Biochemist: The penultimate residue of the target is a leucine, set in a strand where both a helix and a strand of the starting minibinder lean on it. The target sequence comes from the chloroplastic short-chain dehydrogenase TIC 32 of Phaseoleae, and the binder has 83 residues.

Target: MWVWPFSRKGGSGFSSSSTAEEVTHGIDGTYLTAIVTGASSGIGAETARVLALRGVHVIMGVIDMIGANNVKEAILKQIPTAKVDIMELDLSSMESVRNFAAKFNSSGLPLNILM

Starting binder: QPSPEDDPYWPGIRRFASLAEAPVSPEAQRRIEARIEPLEELLRAITGSDVRLEPVVDGTAAYVARYREGGENRVFEVVFLVD

In silico complex, binder last:
């Protein structure tokens, strides 16, 4: 059970360069699976990168499949051993949520982290 | 049925809570609250169980999901990304 104390970045003046990567340093996520929603850009993409750097199997739950693929390719270029998958997810659509859940359950992966 | 304190994941939750940071801004809190119900529905669809998201410390981005699976209580961390 690994912790991601993201609340330190609550926009109150903390340096962005010292956040996710520094707070996760030394954590081994090798047997963990994370779903990162909104991972196709911004802080979601950075979160996906840092989790992958720590060995976590990252499922990028996104609407923008093309943008997510670009993020995944960038992660793999930096971290060739990263475990990153992309699955379509629109949290405003119950059909999308159900389809995502069915596909995730068929994968046999554990759910350890949700962001 | 084990209590939250007897849950095998409880030591991890306690470490998670000890790393909790300052309260999020009112804007971030509104964004978090808007995503709670959709994420509970996602988790219910994945687990097949009634899932509740509860804050570890009020006003922070650190939450836990609690549910039952195969007669056992399960817990995992949910962290909202705020920017």
């Amino acid at each position: 059970m690994w912790v991601w104390p993201f609340s330190r970045k609550g926009g109150s003046g903390f340096s962005s360069s010292s956040t996710a990567e520094e707070v996760t340093h030394g954590i081994d996520g090798t047997y963990l699976t994370a779903i990162v929603t909104g991972a196709s850009s911004g802080i979601g993409a950075e979160t996906a990168r840092v989790l992958a750097l720590r060995g976590v199997h990252v499922i990028m739950g996104v609407i923008d499949m093309i943008g997510a693929n670009n993020v995944k390719e960038a992660i793999l270029k930096q971290i060739p051993t990263a475990k990153v998958d992309i699955m379509e997810l629109d949290l405003s659509s119950m059909e999308s949520v159900r389809n995502f859940a069915a596909k995730f359950n068929s994968s046999g992966l554990p759910l350890n982290i949700l962001m | 049925q084990p209590s939250p304190e007897d849950d095998p994941y409880w030591p991890g939750i306690r470490r998670f809570a000890s790393l909790a940071e300052a309260p999020v801004s009112p804007e971030a809190q509104r964004r978090i609250e808007a995503r709670i119900e959709p994420l509970e529905e996602l988790l219910r669809a994945i687990t097949g169980s009634d899932v509740r998201l509860e804050p570890v410390v009020d006003g922070t981005a650190a939450y836990v999901a609690r549910y039952r699976e195969g007669g056992e209580n399960r817990v995992f961390e949910v962290v909202f990304l705020v920017d």

How do they fit together?

Structural biologist: All structures and binding effects here are computed predictions, not laboratory measurements. That leucine, target L114, meets binder L43 and V78. The binder's second helix covers a largely hydrophobic patch including target L91, V97, F100 and F104, while its second strand lies along the end of the target chain.

Biochemist: What does E77->L do in the binder's second strand?

Structural biologist: This variant is expected to be a stronger binder and becomes the working design. The glutamate only grazes target L114, whereas the leucine forms backbone-to-backbone hydrogen bonds with target N112 and L114. The binder shifts, bringing its Y9 against target Y31, P110 and N112. Since the new bonds involve the main chain, leucine probably helps by favoring a strand shape suited to pairing.

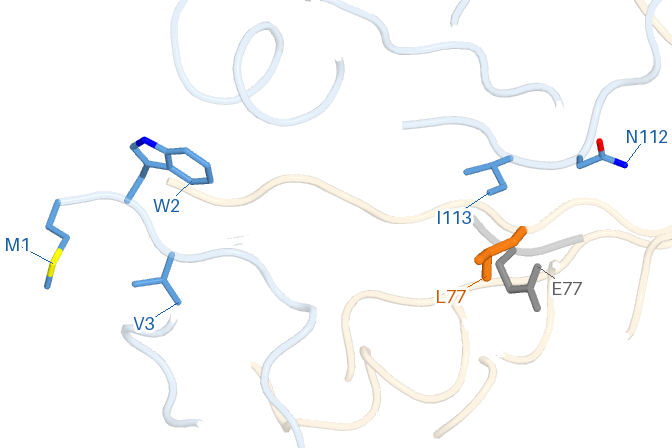
Binder E77->L, with the old side chain gray, the new one orange, and target residues, including N112 and I113, blue. In every panel, a dashed line is a polar contact in that particular model; some don't hold up in repeat predictions, and the text doesn't count them.

Biochemist: And F76->Y, next door?

Structural biologist: The calculation sees little difference, so phenylalanine stays. Either ring rests on target L111, and the added hydroxyl gains no partner. Binder Y9 loses target P110 and N112, and binder I46 loses target L111, at no evident cost.

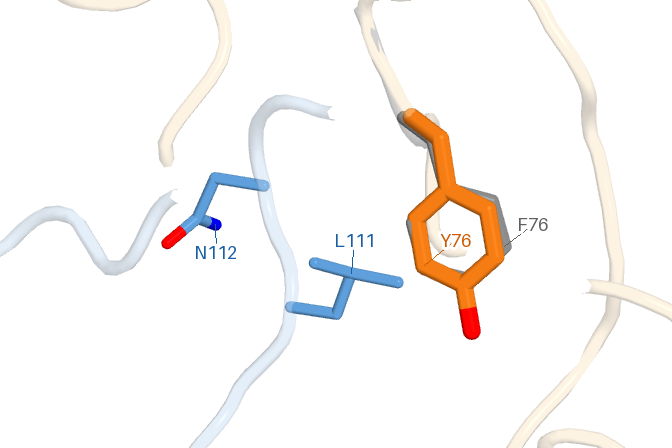
Binder F76->Y beside target L111 and N112.

Biochemist: What about I46->L + V79->E, in the second helix and second strand?

Structural biologist: The pair is disfavored by the calculation. Binder L46 keeps the isoleucine's contacts with target A101, F104, N105 and L111, and adds F100. Binder E79 retains the backbone bond to target L114 and the packing on M115, but loses target F6, as do binder L19 and A20. A charge in hydrophobic surroundings may be the problem, though neither substitution is tested alone.

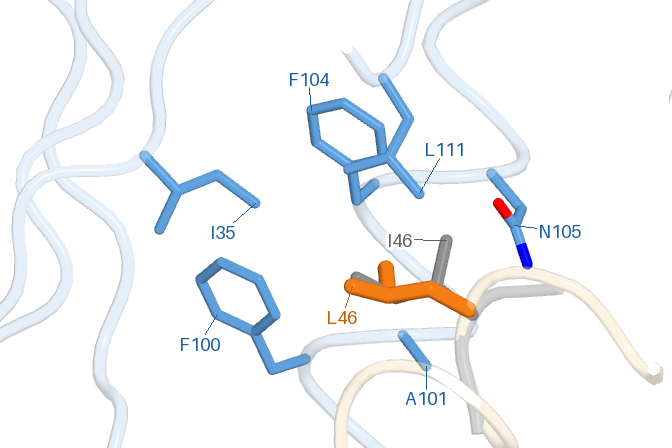
Binder I46->L among target F100, A101, F104, N105 and L111.

Biochemist: How does E41->K + I46->T fare, with both in the second helix?

Structural biologist: A much weaker binder is expected. Beforehand, binder E41 skims target M94 and V97, while binder I46 nestles against target A101, F104 and L111. The variant cannot be placed reliably, so its contacts are unknown. A smaller, polar threonine plausibly suits that patch poorly, but the lysine may contribute too.

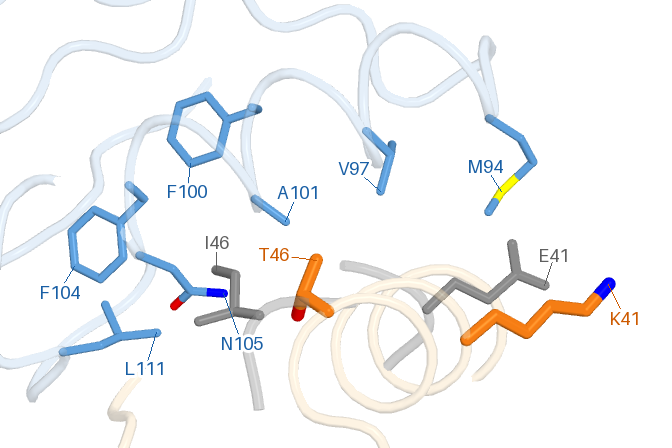
Binder E41->K + I46->T, laid onto the earlier design's pose, near target M94, V97, A101 and F104.

Biochemist: What happens with I13->E, in the first helix?

Structural biologist: Predicted binding weakens. The isoleucine lies against target N112, but the glutamate finds no lasting partner. The binder moves, and although its W10 reaches target L32, its Y9 leaves target Y31, L32 and P110. This face of the helix seems to prefer a nonpolar side chain.

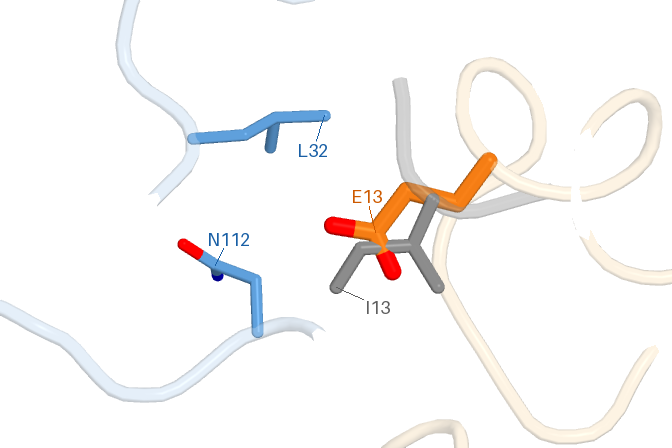
Binder I13->E with target L32 and N112.

Biochemist: And E41->F, back in the second helix?

Structural biologist: It comes out about even and is not kept. The ring settles onto target M94 and V97, which the glutamate hardly reaches, while binder Y9 loses target Y31. Extra hydrophobic contact does not automatically improve a design.

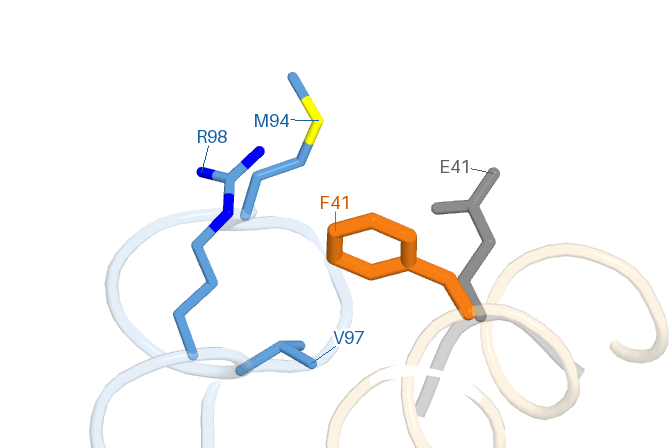
Binder E41->F near target M94, V97 and R98.

Biochemist: What does G12->V do in the first helix?

Structural biologist: It is strongly favored by the calculation and joins the working design. The glycine brushes target L32, and the valine only lightly touches target I27, D28 and L32. However, the binder resettles: its I13 gains target L32 and its F16 gains target T24 and R54, while its Y9 releases target P110 and N112. The benefit probably comes from reseating the helix more than from valine's own contacts.

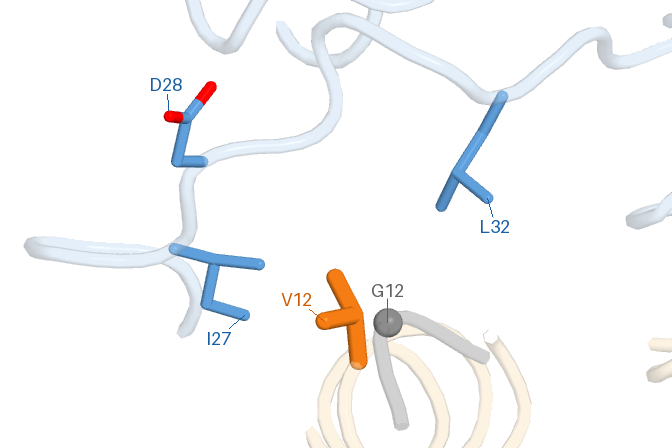
Binder G12->V beside target I27, D28 and L32.

Biochemist: What follows from L77->G in the second strand?

Structural biologist: That variant is expected to be a far weaker binder. The leucine's backbone bonds to target N112 and L114 disappear, and farther off, binder I13, F16 and S18 lose contacts. Glycine could make the same bonds, but its flexibility probably makes an ordered strand more costly.

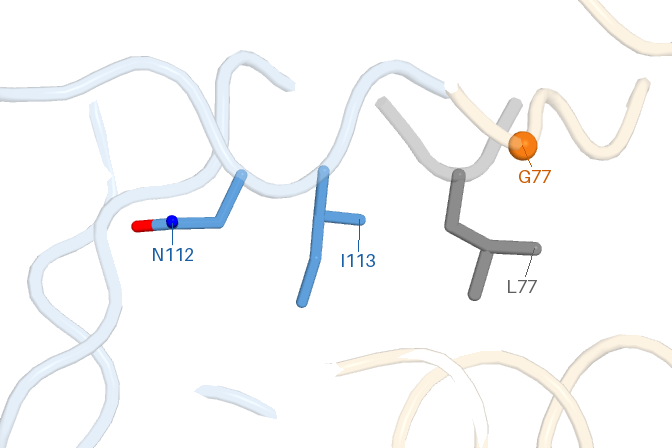
Binder L77->G with target N112 and I113.

Biochemist: How about F16->I, in the first helix?

Structural biologist: The calculation disfavors it. The phenylalanine occupies a pocket lined by target T24, I27, G29, L32, L51, R54, V56 and I113, of which isoleucine reaches only L51. The pose changes, and binder R15 and L19 pick up target V23. A shorter, branched side chain apparently cannot fill the space the ring does.

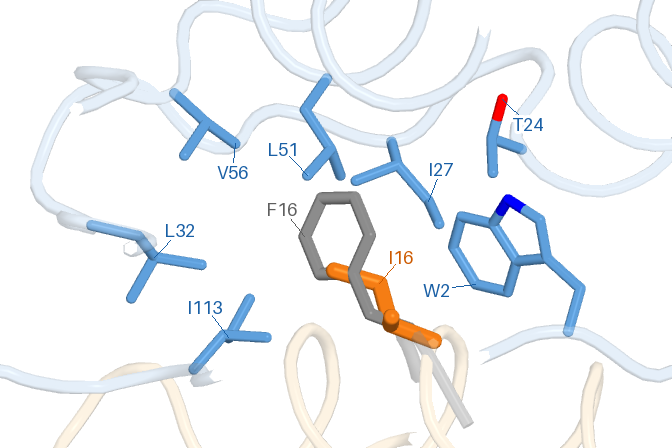
Binder F16->I among target T24, I27, L32, L51, V56 and I113.

Biochemist: And V75->L, in the second strand?

Structural biologist: The prediction is essentially unchanged, and valine stays. Neither side chain has a persistent contact with the target, so the extra carbon presumably has little to act on.

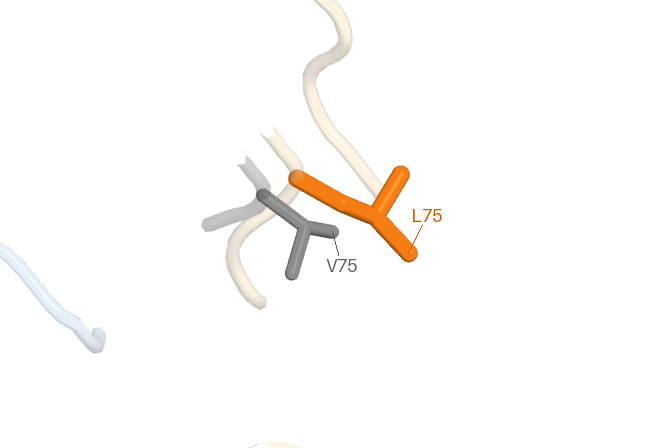
Binder V75->L, with no target residue close enough to be drawn.

Biochemist: What about R35->T, in the second helix?

Structural biologist: It is heavily disfavored by the calculation. The arginine makes only glancing contact with target T37, and the threonine has no steady partner. The contacts do not explain so large an effect.

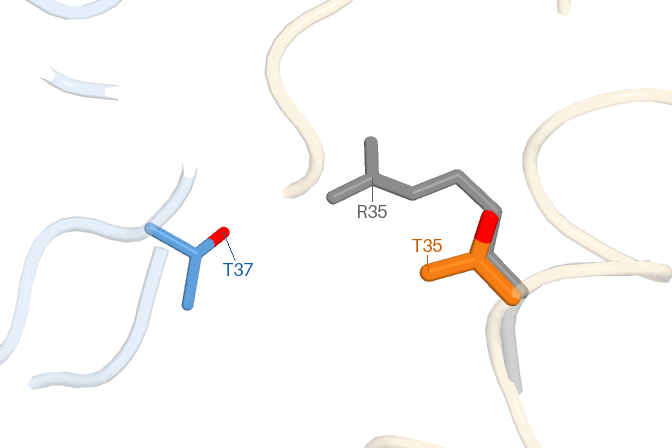
Binder R35->T near target T37.

Biochemist: What comes of F16->R + A22->W, in the first helix and a loop?

Structural biologist: Much weaker binding is predicted. The arginine lies on target V23, outside the pocket the phenylalanine fills, and binder position 22 stays unengaged with either side chain. The binder shifts, with its I13 losing target L32 and N112 and its P38 gaining target L91 and M94. A charge is probably unwelcome in that mostly nonpolar pocket, although the tryptophan's share cannot be separated.

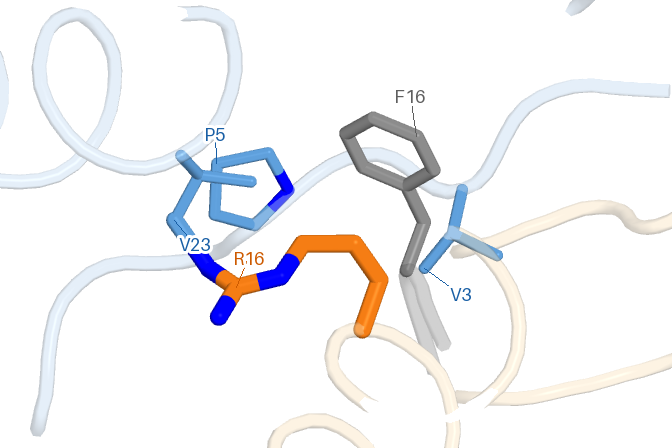
Binder F16->R, with the old binder laid onto the new pose, near target V3, P5 and V23.

Biochemist: How does V79->L compare, in the second strand?

Structural biologist: It is about level with the working design, which stands. Both residues bond to the backbone of target L114 and lie against target M115. Binder L19 loses target M115 and binder I46 loses target L111, yet the larger aliphatic side chain seems tolerated.

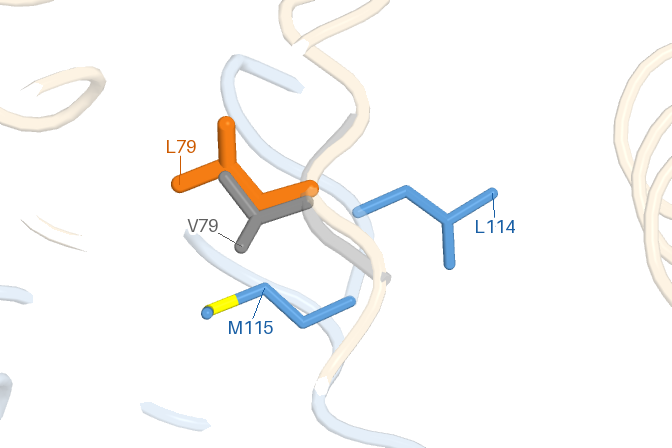
Binder V79->L beside target L114 and M115.

Biochemist: And S18->L + V79->L, which adds a substitution in the first helix?

Structural biologist: The calculation has no clear preference, so neither is carried forward. Binder S18 touches target V23 and hydrogen-bonds to its backbone, while leucine gives up that bond and rests on target F14 and V23. Binder L79 keeps the valine's contacts with target L114 and M115. New packing may offset the lost hydrogen bond.

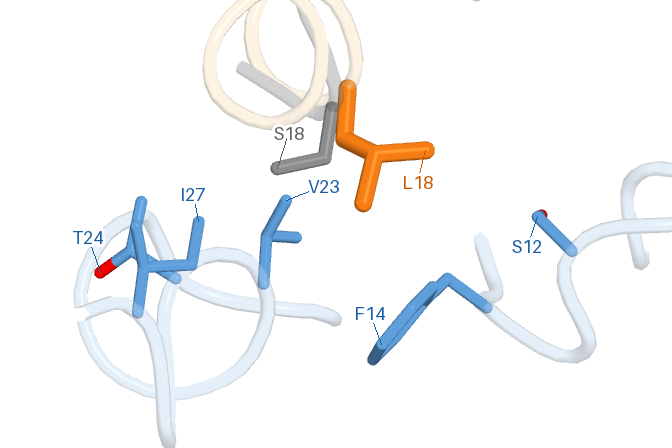
Binder S18->L near target F14, V23, T24 and I27.

Biochemist: What about the loop substitutions A22->P + L81->A?

Structural biologist: Together they are expected to give a far weaker binder. Binder L81 spans target I43, T47 and M115, whereas alanine scarcely reaches I43. Binder position 22 has no stable contact before or after. Losing the leucine's bulk is a likely cause, but proline could also distort its loop.

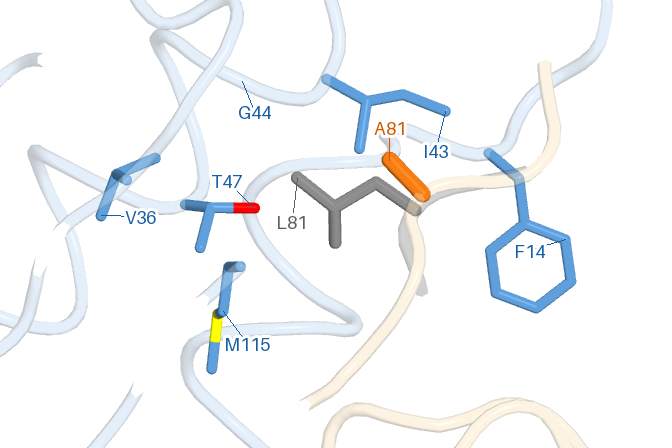
Binder L81->A among target I43, G44, T47 and M115.

Biochemist: What does Y9->F do, in the loop before the first helix?

Structural biologist: Expected binding is much the same, so it is not adopted. Both rings sit against target Y31 and L32, which suggests that the hydroxyl contributes little.

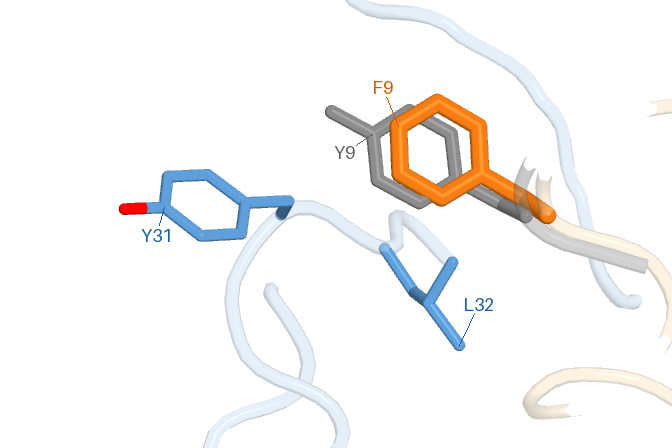
Binder Y9->F beside target Y31 and L32.

Biochemist: And F16->V, in the first helix?

Structural biologist: This is expected to be a weaker binder. Valine gives up the ring's pocket and touches target M115 instead. In the altered pose, binder V12 gains target I27 and L32, but binder I13 loses target L32 and N112. As with isoleucine, being hydrophobic seems insufficient without the ring's size and shape.

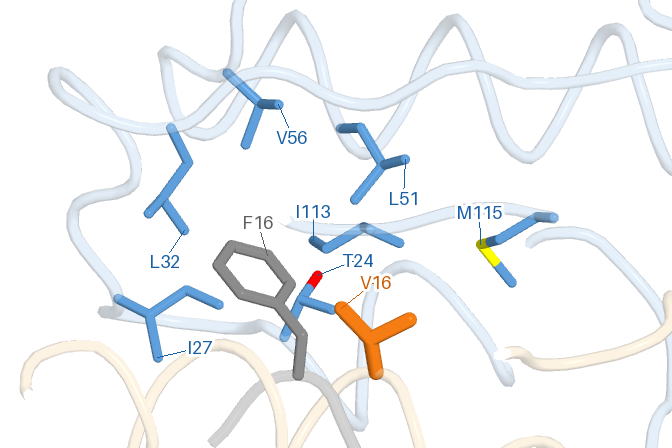
Binder F16->V with target T24, I27, L32, L51 and M115.

Biochemist: How about D83->H, at the binder's C-terminus?

Structural biologist: It is neither favored nor disfavored, and aspartate remains. The histidine leans on target I43, where the aspartate has no regular partner. A contact from a possibly mobile chain end may be worth little.

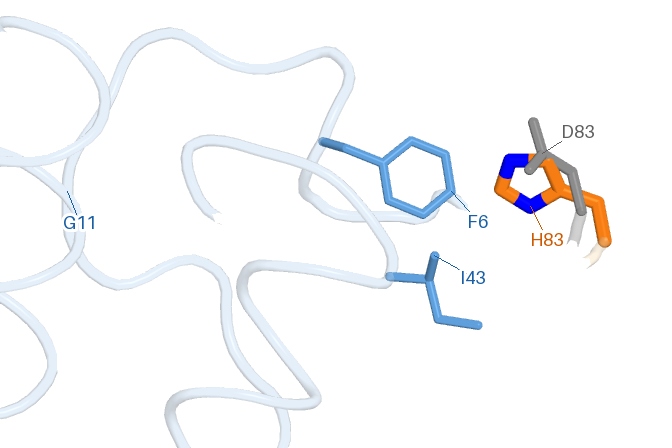
Binder D83->H near target F6, G11 and I43.

Biochemist: What happens with Y9->N + F76->V, in the early loop and the second strand?

Structural biologist: The calculation strongly favors this variant, and it becomes the working design. Binder N9 keeps the tyrosine's contact with target L32 but drops Y31. Where binder F76 meets only target L111, valine meets L111, N112 and I113, and binder V12 now rests on target L32. Valine suits strands and may let the chains fit more closely, but neither substitution can be credited alone.

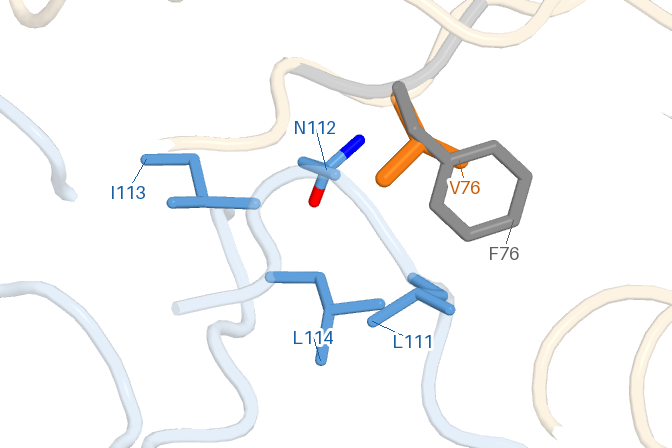
Binder F76->V alongside target L111, N112, I113 and L114.

Biochemist: Which design comes out best overall?

Structural biologist: The one carrying Y9->N + G12->V + F76->V + E77->L. It is expected to be a much stronger binder than the start, and its interface is predicted with confidence.

Final binder: QPSPEDDPNWPVIRRFASLAEAPVSPEAQRRIEARIEPLEELLRAITGSDVRLEPVVDGTAAYVARYREGGENRVVLVVFLVD

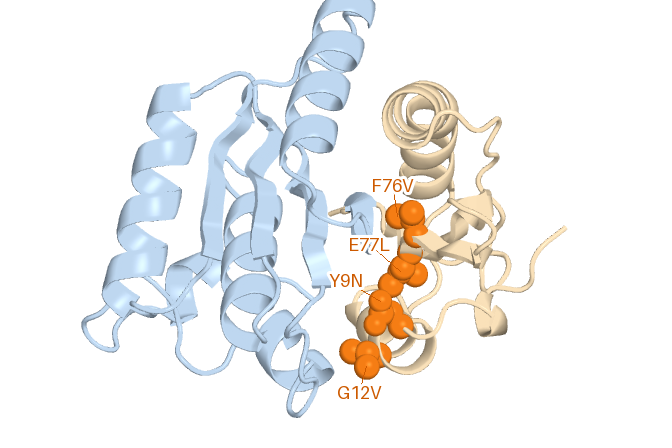
The whole final complex, with the target pale blue, the binder pale orange, and side chains that differ from the start as orange spheres.

Biochemist: So what does this target want from a binder?

Structural biologist: The predictions favor a strand that pairs with the backbone of target N112 and L114, flanked by helices with hydrophobic faces. In that binder strand, they prefer leucine at 77 to glutamate or glycine, accept valine or leucine at 79, and favor valine at 76 when it comes with asparagine at 9 in the early loop.

On the binder's first helix, they favor valine over glycine at 12, a nonpolar residue at 13, and a phenylalanine ring at 16 to fill the pocket around target I27, L32 and L51. On the second helix, binder L39, L42, L43 and I46 cover the patch that includes target L91, F100, F104 and L114. Binder R35 is worth keeping, though the reason is unclear, and binder L81 supplies bulk against target I43, T47 and M115.

The predictions argue against glycine at binder position 77, glutamate at 13, and smaller aliphatic side chains at 16. Arginine at 16, threonine at 46, glutamate at 79 and alanine at 81 are also suspect, although each appears only in a pair. Added contacts at binder positions 18, 41 and 83 bring no clear predicted gain, so the priority is to keep the strand paired and the pocket filled.